Mutational analysis of a nanobody modelled against a MurR/RpiR family regulator

The target was a MurR/RpiR family transcriptional regulator from Lactobacillus taiwanensis, possibly a single domain of it.

Target sequence: MENIIDKIYGQLNKMLASDQKIGKTIIEDPVKVMNVTIFHLAKRAEVSDASITRFCRNLSLSDFHELKIMLAQSVGRRESESLKKYLRMICKLH

Starting nanobody, numbered sequentially along the chain: QVQLVESGGGLVQPGRSLRLSCAASGYDGIIVLMAWYRQAPGKQRELVASIISSGNTNYADSVKGRFTISRDNGKNTVYLQMNSLKPEDTAVYYCNVNFSDYWGQGTQVTVSS

Predicted starting complex, target first:
């Protein structure tokens, strides 16, 4: 089963500079990325909103929402009870 | 607060081995990546090796085949086994977590005849 953090890490050295900035921002704090808007992630990574969407599509994800779900699944495997509750909430909203 | 404590450095002859250790504590978050960097006098700090929690690794070309990074996820500890040491490996070695801005004091590795 693919872990999205593993996928980002494995491709990181091959990514264009803007995608590398996004990938490193995600690795720095994946839980925070699950809890922010695309706008906040773009500001933190110092890229455009469009760069976030392209990053997701380069990882074969449809959008930032799907990225959040995949991150939650990756983080939830090490889980605390709080992370399990967050995963259930995200799934419920879809 | 975040503490990164590197150990295991020393003075060794070329061709010998050293094993570095680093313990991370006080990090407010999930540690998904641990890494070793090194900085020689007058040079920029460079990434030597990294490992994520699933076990996948990356190495700088200059150390591939000689150095092995490993981690103990239960202890937030990362190791660097350094074999076939060369004078060019002389540096202060630093560990890092998650590509963050946190750094410890480092451990000196000196490879000299």
């Amino acid at each position: 089963m693919e872990n999205i953090i593993d996928k980002i890490y494995g491709q990181l050295n091959k990514m264009l500079a803007s995608d590398q900035k996004i990938g490193k921002t995600i690795i720095e704090d994946p839980v925070k990325v699950m809890n922010v808007t695309i706008f906040h992630l773009a500001k933190r990574a110092e890229v455009s909103d469009a760069s976030i969407t392209r990053f997701c599509r380069n990882l074969s994800l449809s959008d930032f929402h799907e990225l959040k779900i995949m991150l939650a699944q990756s983080v939830g495997r090490r889980e605390s009870e709080s992370l399990k509750k967050y995963l259930r909430m995200i799934c419920k909203l879809h | 607060q975040v503490q990164l404590v590197e150990s295991g450095g020393g003075l060794v002859q070329p061709g010998r081995s050293l094993r570095l250790s680093c313990a991370a504590s006080g990090y407010d978050g999930i540690i998904v990546l641990m890494a070793w960097y090194r900085q020689a006098p007058g040079k920029q700090r460079e990434l030597v090796a990294s490992i994520i929690s699933s076990g996948n690794t990356n190495y700088a070309d200059s150390v591939k085949g000689r150095f092995t990074i490993s981690r103990d996820n239960g202890k937030n500890t990362v190791y660097l086994q350094m074999n076939s040491l060369k004078p060019e490996d002389t540096a202060v070695y630093y560990c890092n977590v998650n590509f963050s801005d946190y750094w410890g004091q480092g451990t000196q590795v000196t490879v000299s005849s």

Every structure and every effect on binding reported here came from computation, not from experiment.

The first mutant swapped in Ser53 to Asn, Ser54 to Val and Phe99 to Leu, and ended up a far weaker predicted binder than the starting design, which remained the baseline. In CDR2, Ser53 and Ser54 had hydrogen-bonded to the target's Arg78 and Asp6, while Phe99 in CDR3 lay against its Leu12, Lys24 and Ile27. Valine has no hydroxyl and leucine offers less surface than phenylalanine, but without a reliable model of the complex these remained possible explanations.

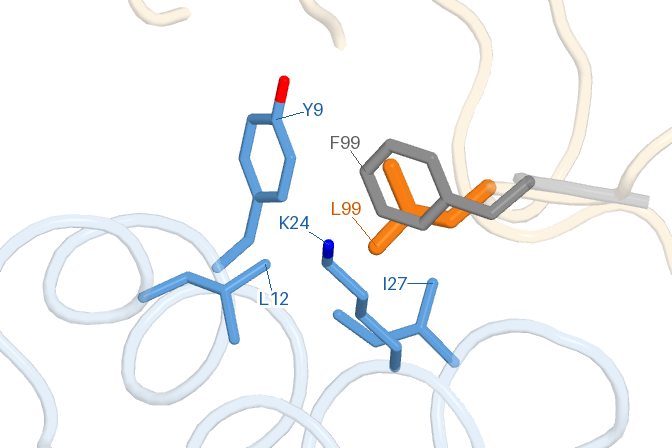
Phe99 to Leu beside target Tyr9, Leu12, Lys24 and Ile27, with the old side chain gray, the new one orange and target residues blue. Each close-up shows one of several predicted models, with close polar atoms joined by dashes; a bond that most other predictions lack is treated as absent in the text.

With Ser50 to Ile, Ile52 to Ser and Ser54 to Asp in place, the binder appeared to underperform the baseline severely, and could not be placed with confidence. Its Ser50 had hydrogen-bonded to the target's helical Tyr9, which Ile52 also touched. Exchanging their polar and hydrophobic characters may have spoiled that fit, and Asp54 risked repulsion from the target's Asp6.

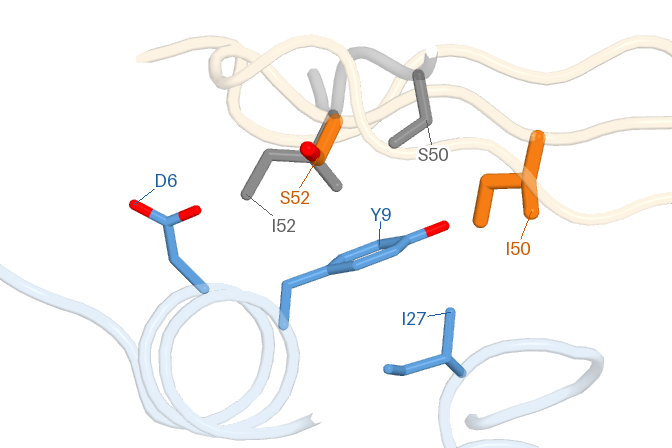
Ile52 to Ser and Ser50 to Ile near target Asp6, Tyr9 and Ile27.

In silico, Gly29 to Arg, Asn58 to Ile and Asp101 to Gly together raised affinity. Where glycine had made no lasting contact in CDR1, Arg29 formed a salt bridge with the target's Glu28 and touched its Asp29, despite the nearby positive charge of target Arg44. Ile58 gave up a side-chain hydrogen bond to target Tyr9 but kept the backbone one and reached target Asn13. Gly101 only grazed Glu28. A better charge match to this acidic patch plausibly helped, and all three mutations entered the baseline.

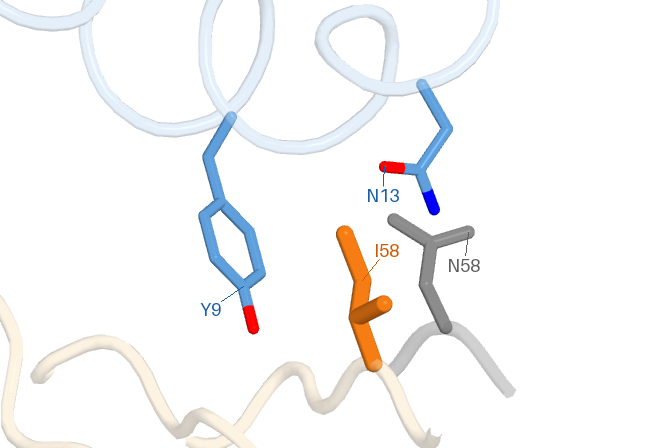
Asn58 to Ile beside target Tyr9 and Asn13.

Swapping in Ile58 to Val, Phe99 to Trp and Ser100 to Ala gave a much weaker predicted binder, with no dependable binding arrangement. Valine trimmed a side chain that had met the target's Tyr9 and Asn13, and Ser100 had scarcely reached its Glu28. The larger indole at binder position 99 may have fitted poorly among target Leu12, Lys24 and Ile27, though its effect was not isolated.

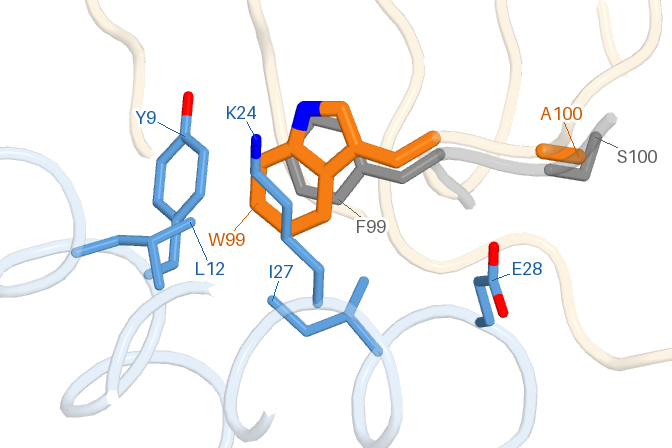
Phe99 to Trp and Ser100 to Ala near target Tyr9, Leu12, Lys24, Ile27 and Glu28.

With Ile31 to Arg, Ile52 to Leu and Asn98 to Val, the binder was predicted to fall far below the baseline, and its position was uncertain. Its Ile31 had made no persistent contact, and leucine preserved the hydrophobic character of Ile52 beside target Asp6 and Tyr9. Asn98 in CDR3, however, had hydrogen-bonded to the backbone of target Ile27 and Glu28. A valine side chain cannot do this, making it a reasonable suspect.

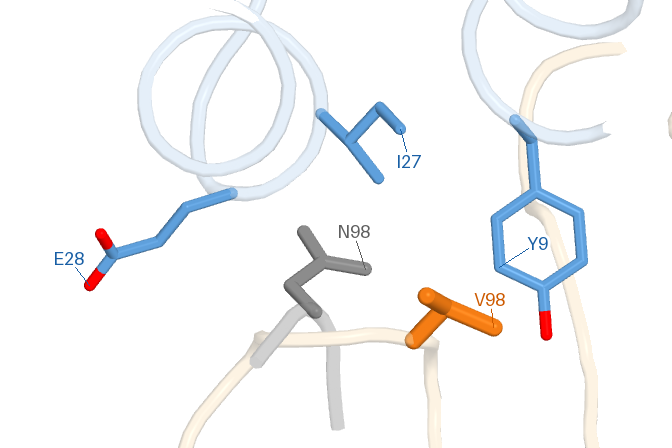
Asn98 to Val near target Tyr9, Ile27 and Glu28.

In the calculations, Val32 to Pro, Ser50 to Asn and Ile52 to Leu lowered affinity sharply and yielded no trustworthy complex. Val32 had rested against the target's Ile27, and proline could have distorted CDR1 there. Asparagine, though polar, is longer than serine and may not have reproduced the hydrogen bonding of Ser50 to target Tyr9.

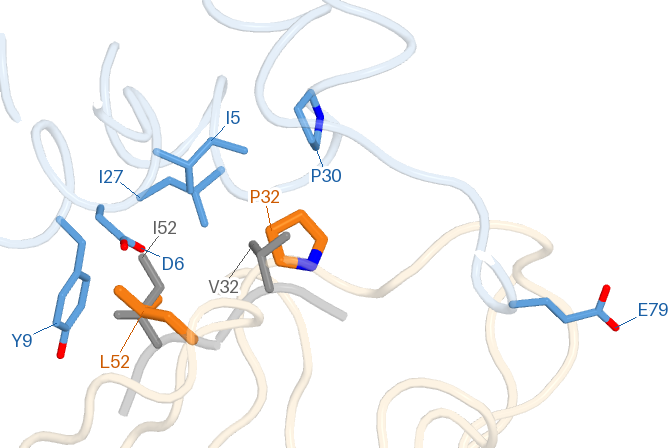
Val32 to Pro and Ile52 to Leu near target Ile5, Asp6, Tyr9, Ile27 and Pro30.

Introducing Ser50 to Ile, Asn98 to Tyr and Gly101 to His left a far weaker predicted binder that could not be docked convincingly. Gly101 had been peripheral, but the other mutations replaced small polar groups bonded to the target's Tyr9 and to its backbone at Ile27 and Glu28. Bulkier side chains probably suited at least one of these sites poorly.

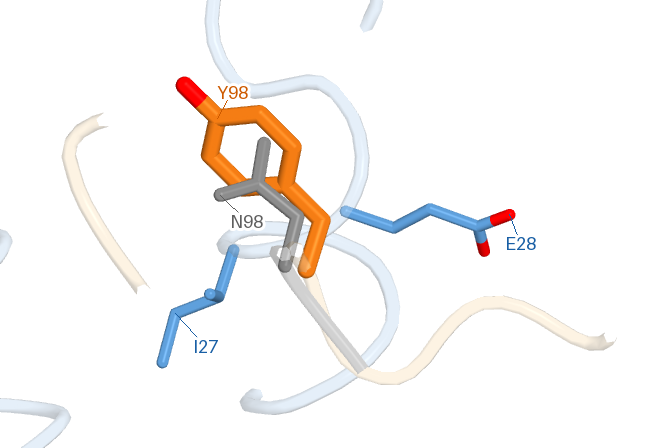
Asn98 to Tyr, laid onto the earlier design's pose, beside target Ile27 and Glu28.

Carrying Tyr27 to Leu, Arg29 to His and Ile31 to Val, the binder appeared to underperform the baseline by a wide margin. Leu27 lost the tyrosine's hydrogen bond to the backbone of target Glu28. His29, shorter than arginine and mostly uncharged, still touched target Asp29 but formed no salt bridge. Position 31 of the binder stayed disengaged. Losing these polar links to Glu28 seemingly outweighed a new contact between binder Val32 and target Pro30.

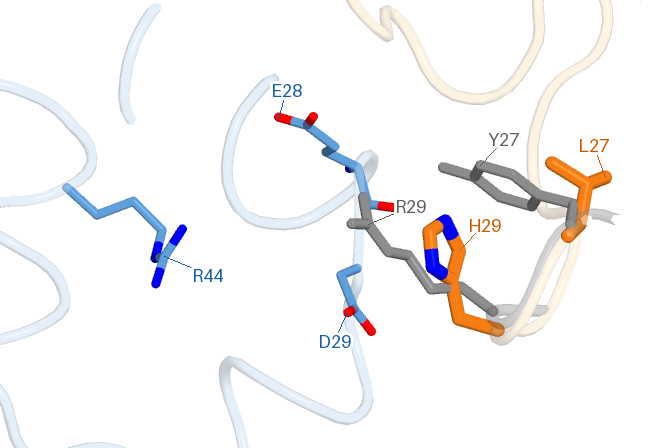
Arg29 to His and Tyr27 to Leu near target Glu28, Asp29 and Arg44.

In silico, Ser50 to Arg, Thr57 to Ile and Asn98 to Arg greatly reduced affinity, and no reliable geometry emerged. Thr57 had only brushed the target's Tyr9, whereas Ser50 and Asn98 had made short-reach hydrogen bonds. Although the target has acidic residues near the Asn98 site, long arginines may have been hard to accommodate in place of either.

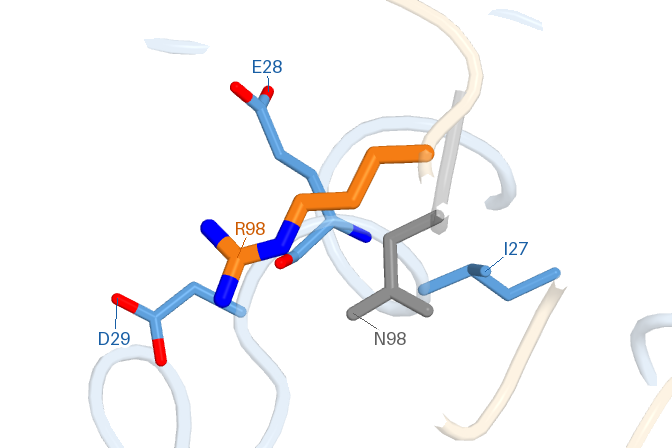
Asn98 to Arg, laid onto the earlier design's pose, near target Ile27, Glu28 and Asp29.

Swapping in Ile30 to Leu, Asn56 to Arg and Ile58 to Ala produced a stronger predicted binder. Like the asparagine before it, Arg56 touched target Tyr9, but it added a salt bridge to Glu2 in the target's N-terminal loop. Leu30 kept contact with target Val75 and exchanged Pro30 for Arg78, while binder Val32 gained target Ile5. Ala58 retained only the backbone hydrogen bond to Tyr9, suggesting that a large side chain was dispensable there. The new charge pair may have contributed, and this mutant became the baseline.

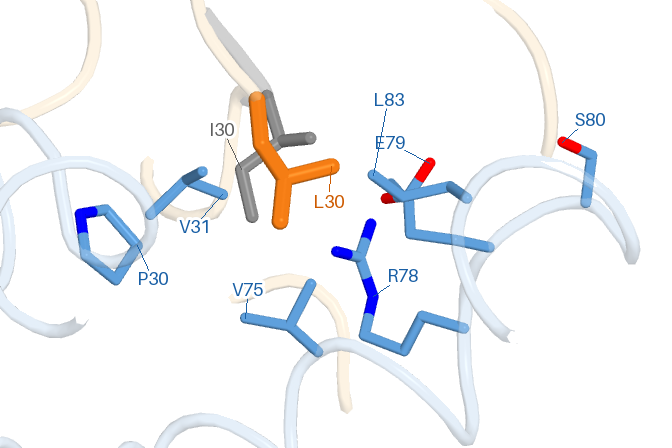
Ile30 to Leu near target Pro30, Val31, Val75 and Arg78.

With Leu30 to Ile, Ile52 to Leu and Ser53 to Leu, the binder was predicted to outbind the baseline. The restored Ile30 spanned the target's Pro30, Val75 and Arg78, and Leu52 kept the contacts with its Asp6 and Tyr9. Leu53 lay against target Arg78 instead of hydrogen-bonding to it, which arginine's long aliphatic stem permits. Binder Phe99 gained contact with Tyr9, although Arg56 lost it and the backbone bonds from Ser50 and Ala58 disappeared. Better hydrophobic packing apparently compensated. All three mutations were carried forward, showing that Leu52, present in two earlier unfavorable mutants, could be tolerated.

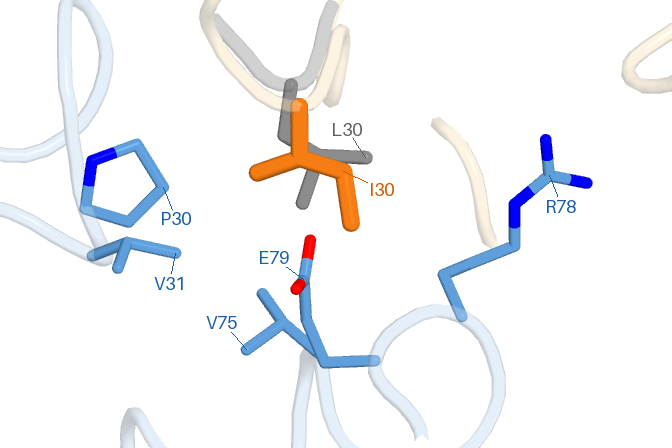
Leu30 to Ile near target Pro30, Val31, Val75 and Arg78.

Computed affinity under Leu52 to Met, Leu53 to Phe and Asn98 to Tyr dropped steeply. Met52 additionally reached the target's Ile5, but Phe53 left its Arg78 and only skimmed Val75. Tyr98 lay against target Tyr9, Leu12 and Ile27 without the asparagine's bonds to the backbone. The binder shifted, losing the hydrogen bonds from Tyr27 and Ser50 and the contact of Leu33 with target Ile27. The added bulk seemed to have displaced an established fit.

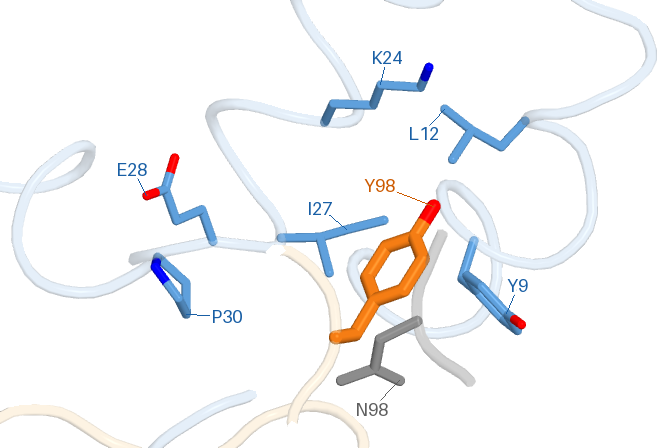
Asn98 to Tyr among target Tyr9, Leu12, Lys24, Ile27, Glu28 and Pro30.

Substituting Val32 to Met, Leu33 to Trp and Asn98 to Trp made a much weaker predicted binder with no credible placement. All three original residues had touched the target's Ile27, with Val32 also meeting its Ile5 and Pro30, and Leu33 its Tyr9. Enlarging them together probably overcrowded this surface, besides removing the amide of Asn98.

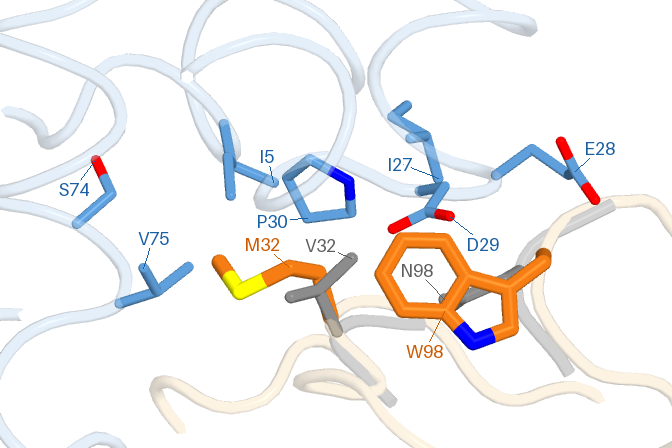
Val32 to Met and Asn98 to Trp, laid onto the earlier design's pose, near target Ile5, Ile27, Glu28 and Pro30.

With Arg29 to Lys, Leu33 to Gln and Arg56 to Ala, the binder appeared to underperform the baseline. Arg29 had by then bridged both Glu28 and Asp29 of the target, whereas Lys29, despite its charge, merely touched Asp29. Gln33 gained a hydrogen bond to target Tyr9 but lost Ile27, and Ala56 could not pair with target Glu2. The missing salt bridges offered a likely explanation.

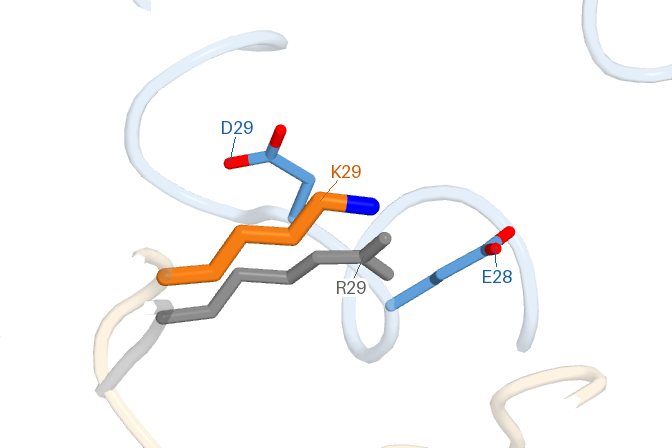
Arg29 to Lys beside target Glu28 and Asp29.

In silico, Ile30 to Leu, Leu33 to His and Arg56 to Phe lowered affinity greatly. Leu30 kept target Val75 but moved from Pro30 and Arg78 to Val31 and Tyr86. His33 added a hydrogen bond to target Tyr9, and Phe56 traded the Glu2 salt bridge for contact with Asp6 and Tyr9. Binder Asn73 gained a backbone bond to target Ser82, but Tyr27 lost its bond and Val32 lost target Ile5. Since Leu30 had served in an earlier baseline, the other mutations or the combination were more probably responsible.

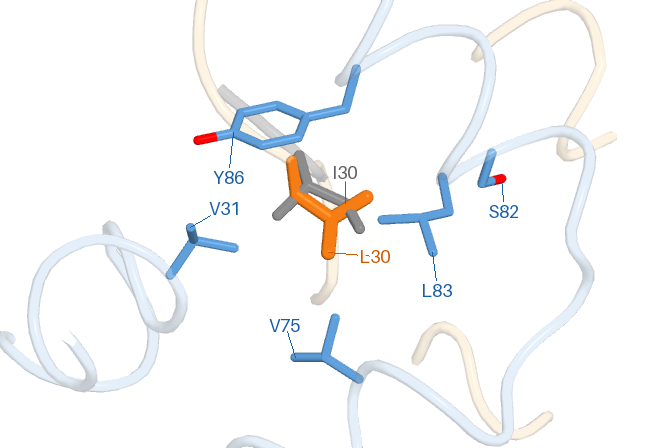
Ile30 to Leu, with the old binder laid onto the new pose, near target Val31, Val75 and Tyr86.

Swapping in Arg29 to Gly, Ile30 to Gly and Phe99 to Tyr gave a far weaker predicted binder. Tyr99 preserved the phenylalanine's contacts with the target's Tyr9, Leu12, Lys24 and Ile27. The glycines, by contrast, forfeited the salt bridges to its Glu28 and Asp29 and the packing against Val75 and Arg78. The loss therefore seemed to arise in CDR1, which may also have become more flexible.

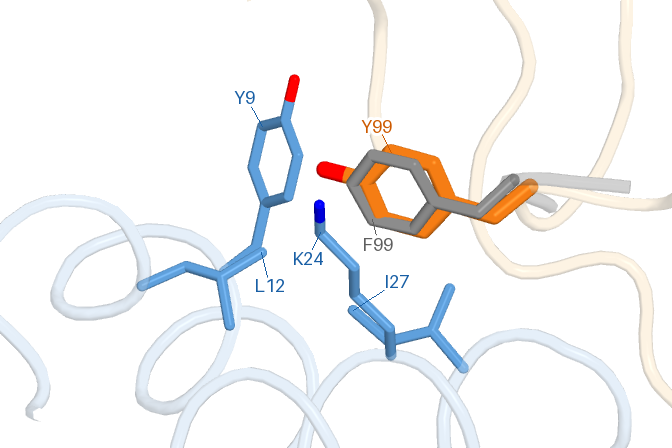
Phe99 to Tyr among target Tyr9, Leu12, Lys24 and Ile27.

With Arg29 to Met, Leu53 to Ile and Phe99 to Met in place, the binder was expected to fall short of the baseline. Met99 reached the same target residues as phenylalanine. Uncharged Met29 touched target Asp29 without salt bridges, the β-branched Ile53 lost target Arg78, and binder Tyr27 lost its hydrogen bond. These losses suggested that charge and side-chain shape mattered beyond simple hydrophobicity.

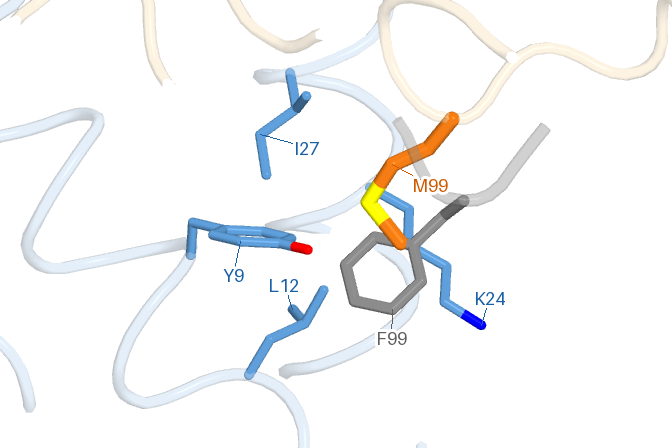
Phe99 to Met among target Tyr9, Leu12, Lys24 and Ile27.

In the calculations, Arg29 to Gly, Ile30 to Val and Leu52 to Phe cut affinity severely and left the complex poorly defined. Glycine removed the charge facing target Glu28 and Asp29, and valine shortened the side chain spanning Pro30, Val75 and Arg78. Phenylalanine may have crowded target Asp6 and Tyr9, but the contributions could not be separated.

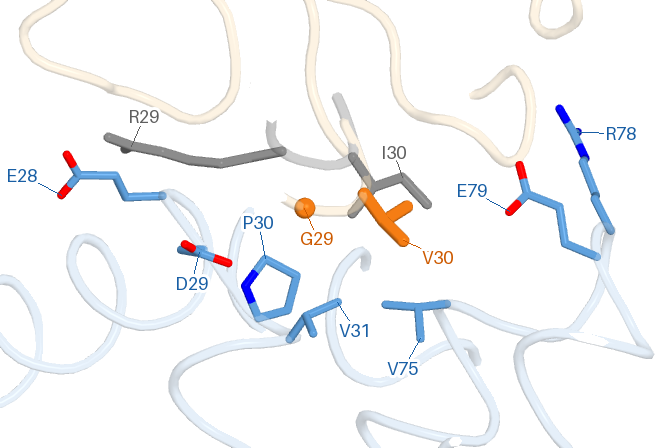
Ile30 to Val and Arg29 to Gly near target Glu28, Asp29, Pro30, Val75 and Arg78.

Introducing Arg29 to Lys, Leu53 to Ala and Ser54 to Asp resulted in a much weaker predicted binder whose orientation was unresolved. Lysine had previously failed to reproduce the salt bridges of Arg29, and alanine offered little surface to the target's Arg78. Asp54 again replaced a hydrogen-bond donor to target Asp6 with a like charge, a plausible further penalty.

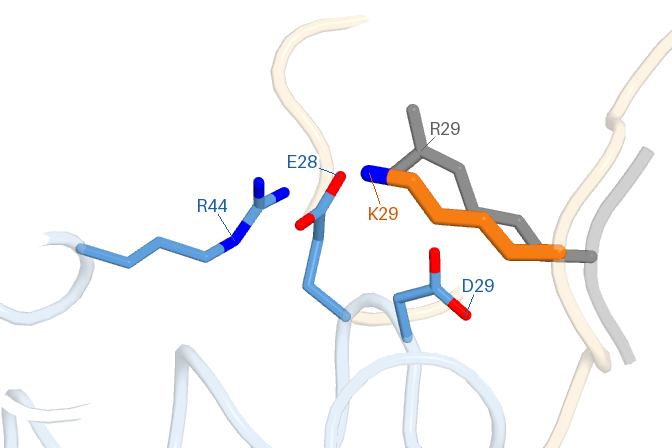
Arg29 to Lys, laid onto the earlier design's pose, near target Glu28, Asp29 and Arg44.

The best design overall was thus the eleventh mutant, which had a confidently modelled interface and was predicted to bind far better than the starting nanobody. Its net mutations were Gly29 to Arg, Ile52 to Leu, Ser53 to Leu, Asn56 to Arg, Asn58 to Ala and Asp101 to Gly.

Final sequence: QVQLVESGGGLVQPGRSLRLSCAASGYDRIIVLMAWYRQAPGKQRELVASILLSGRTAYADSVKGRFTISRDNGKNTVYLQMNSLKPEDTAVYYCNVNFSGYWGQGTQVTVSS

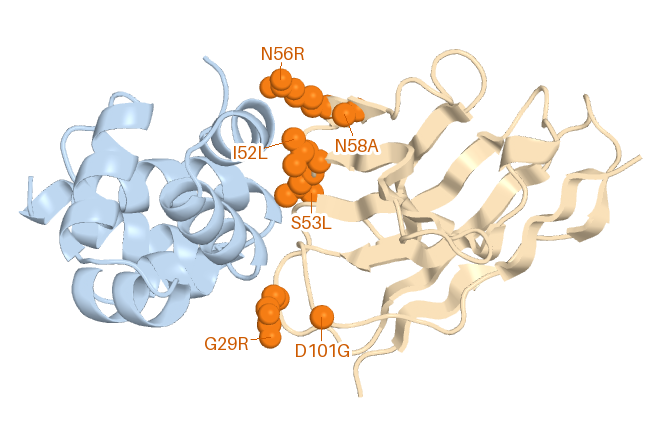
The whole final complex, with the target pale blue, the binder pale orange and side chains that differ from the start as orange spheres.

Taken together, the predictions favored hydrophobic side chains of moderate size over the target's helices. Binder Val32, Leu33, Leu52 and Phe99 covered the surface around target Tyr9 and Ile27, while Ile30 met target Pro30, Val75 and Arg78, and Leu53 also lay along Arg78. They favored arginine at binder positions 29 and 56, facing the target's Glu28 and Asp29 and its Glu2, respectively. They also favored keeping the hydrogen bonds from binder Ser50 to target Tyr9, from Ser54 to Asp6, and from Tyr27 and Asn98 to the target backbone around Glu28.

Because mutations were always tested in groups, individual preferences remained inferences. Even so, every mutant that replaced Ser50, Ser54 or Asn98, or altered Arg29 or Arg56 once installed, had lower predicted affinity. The predictions argued against such replacements, against an acidic residue facing target Asp6, against stripping CDR1 down to glycines, and against larger aromatic rings in the closely fitted surface around target Tyr9 and Ile27.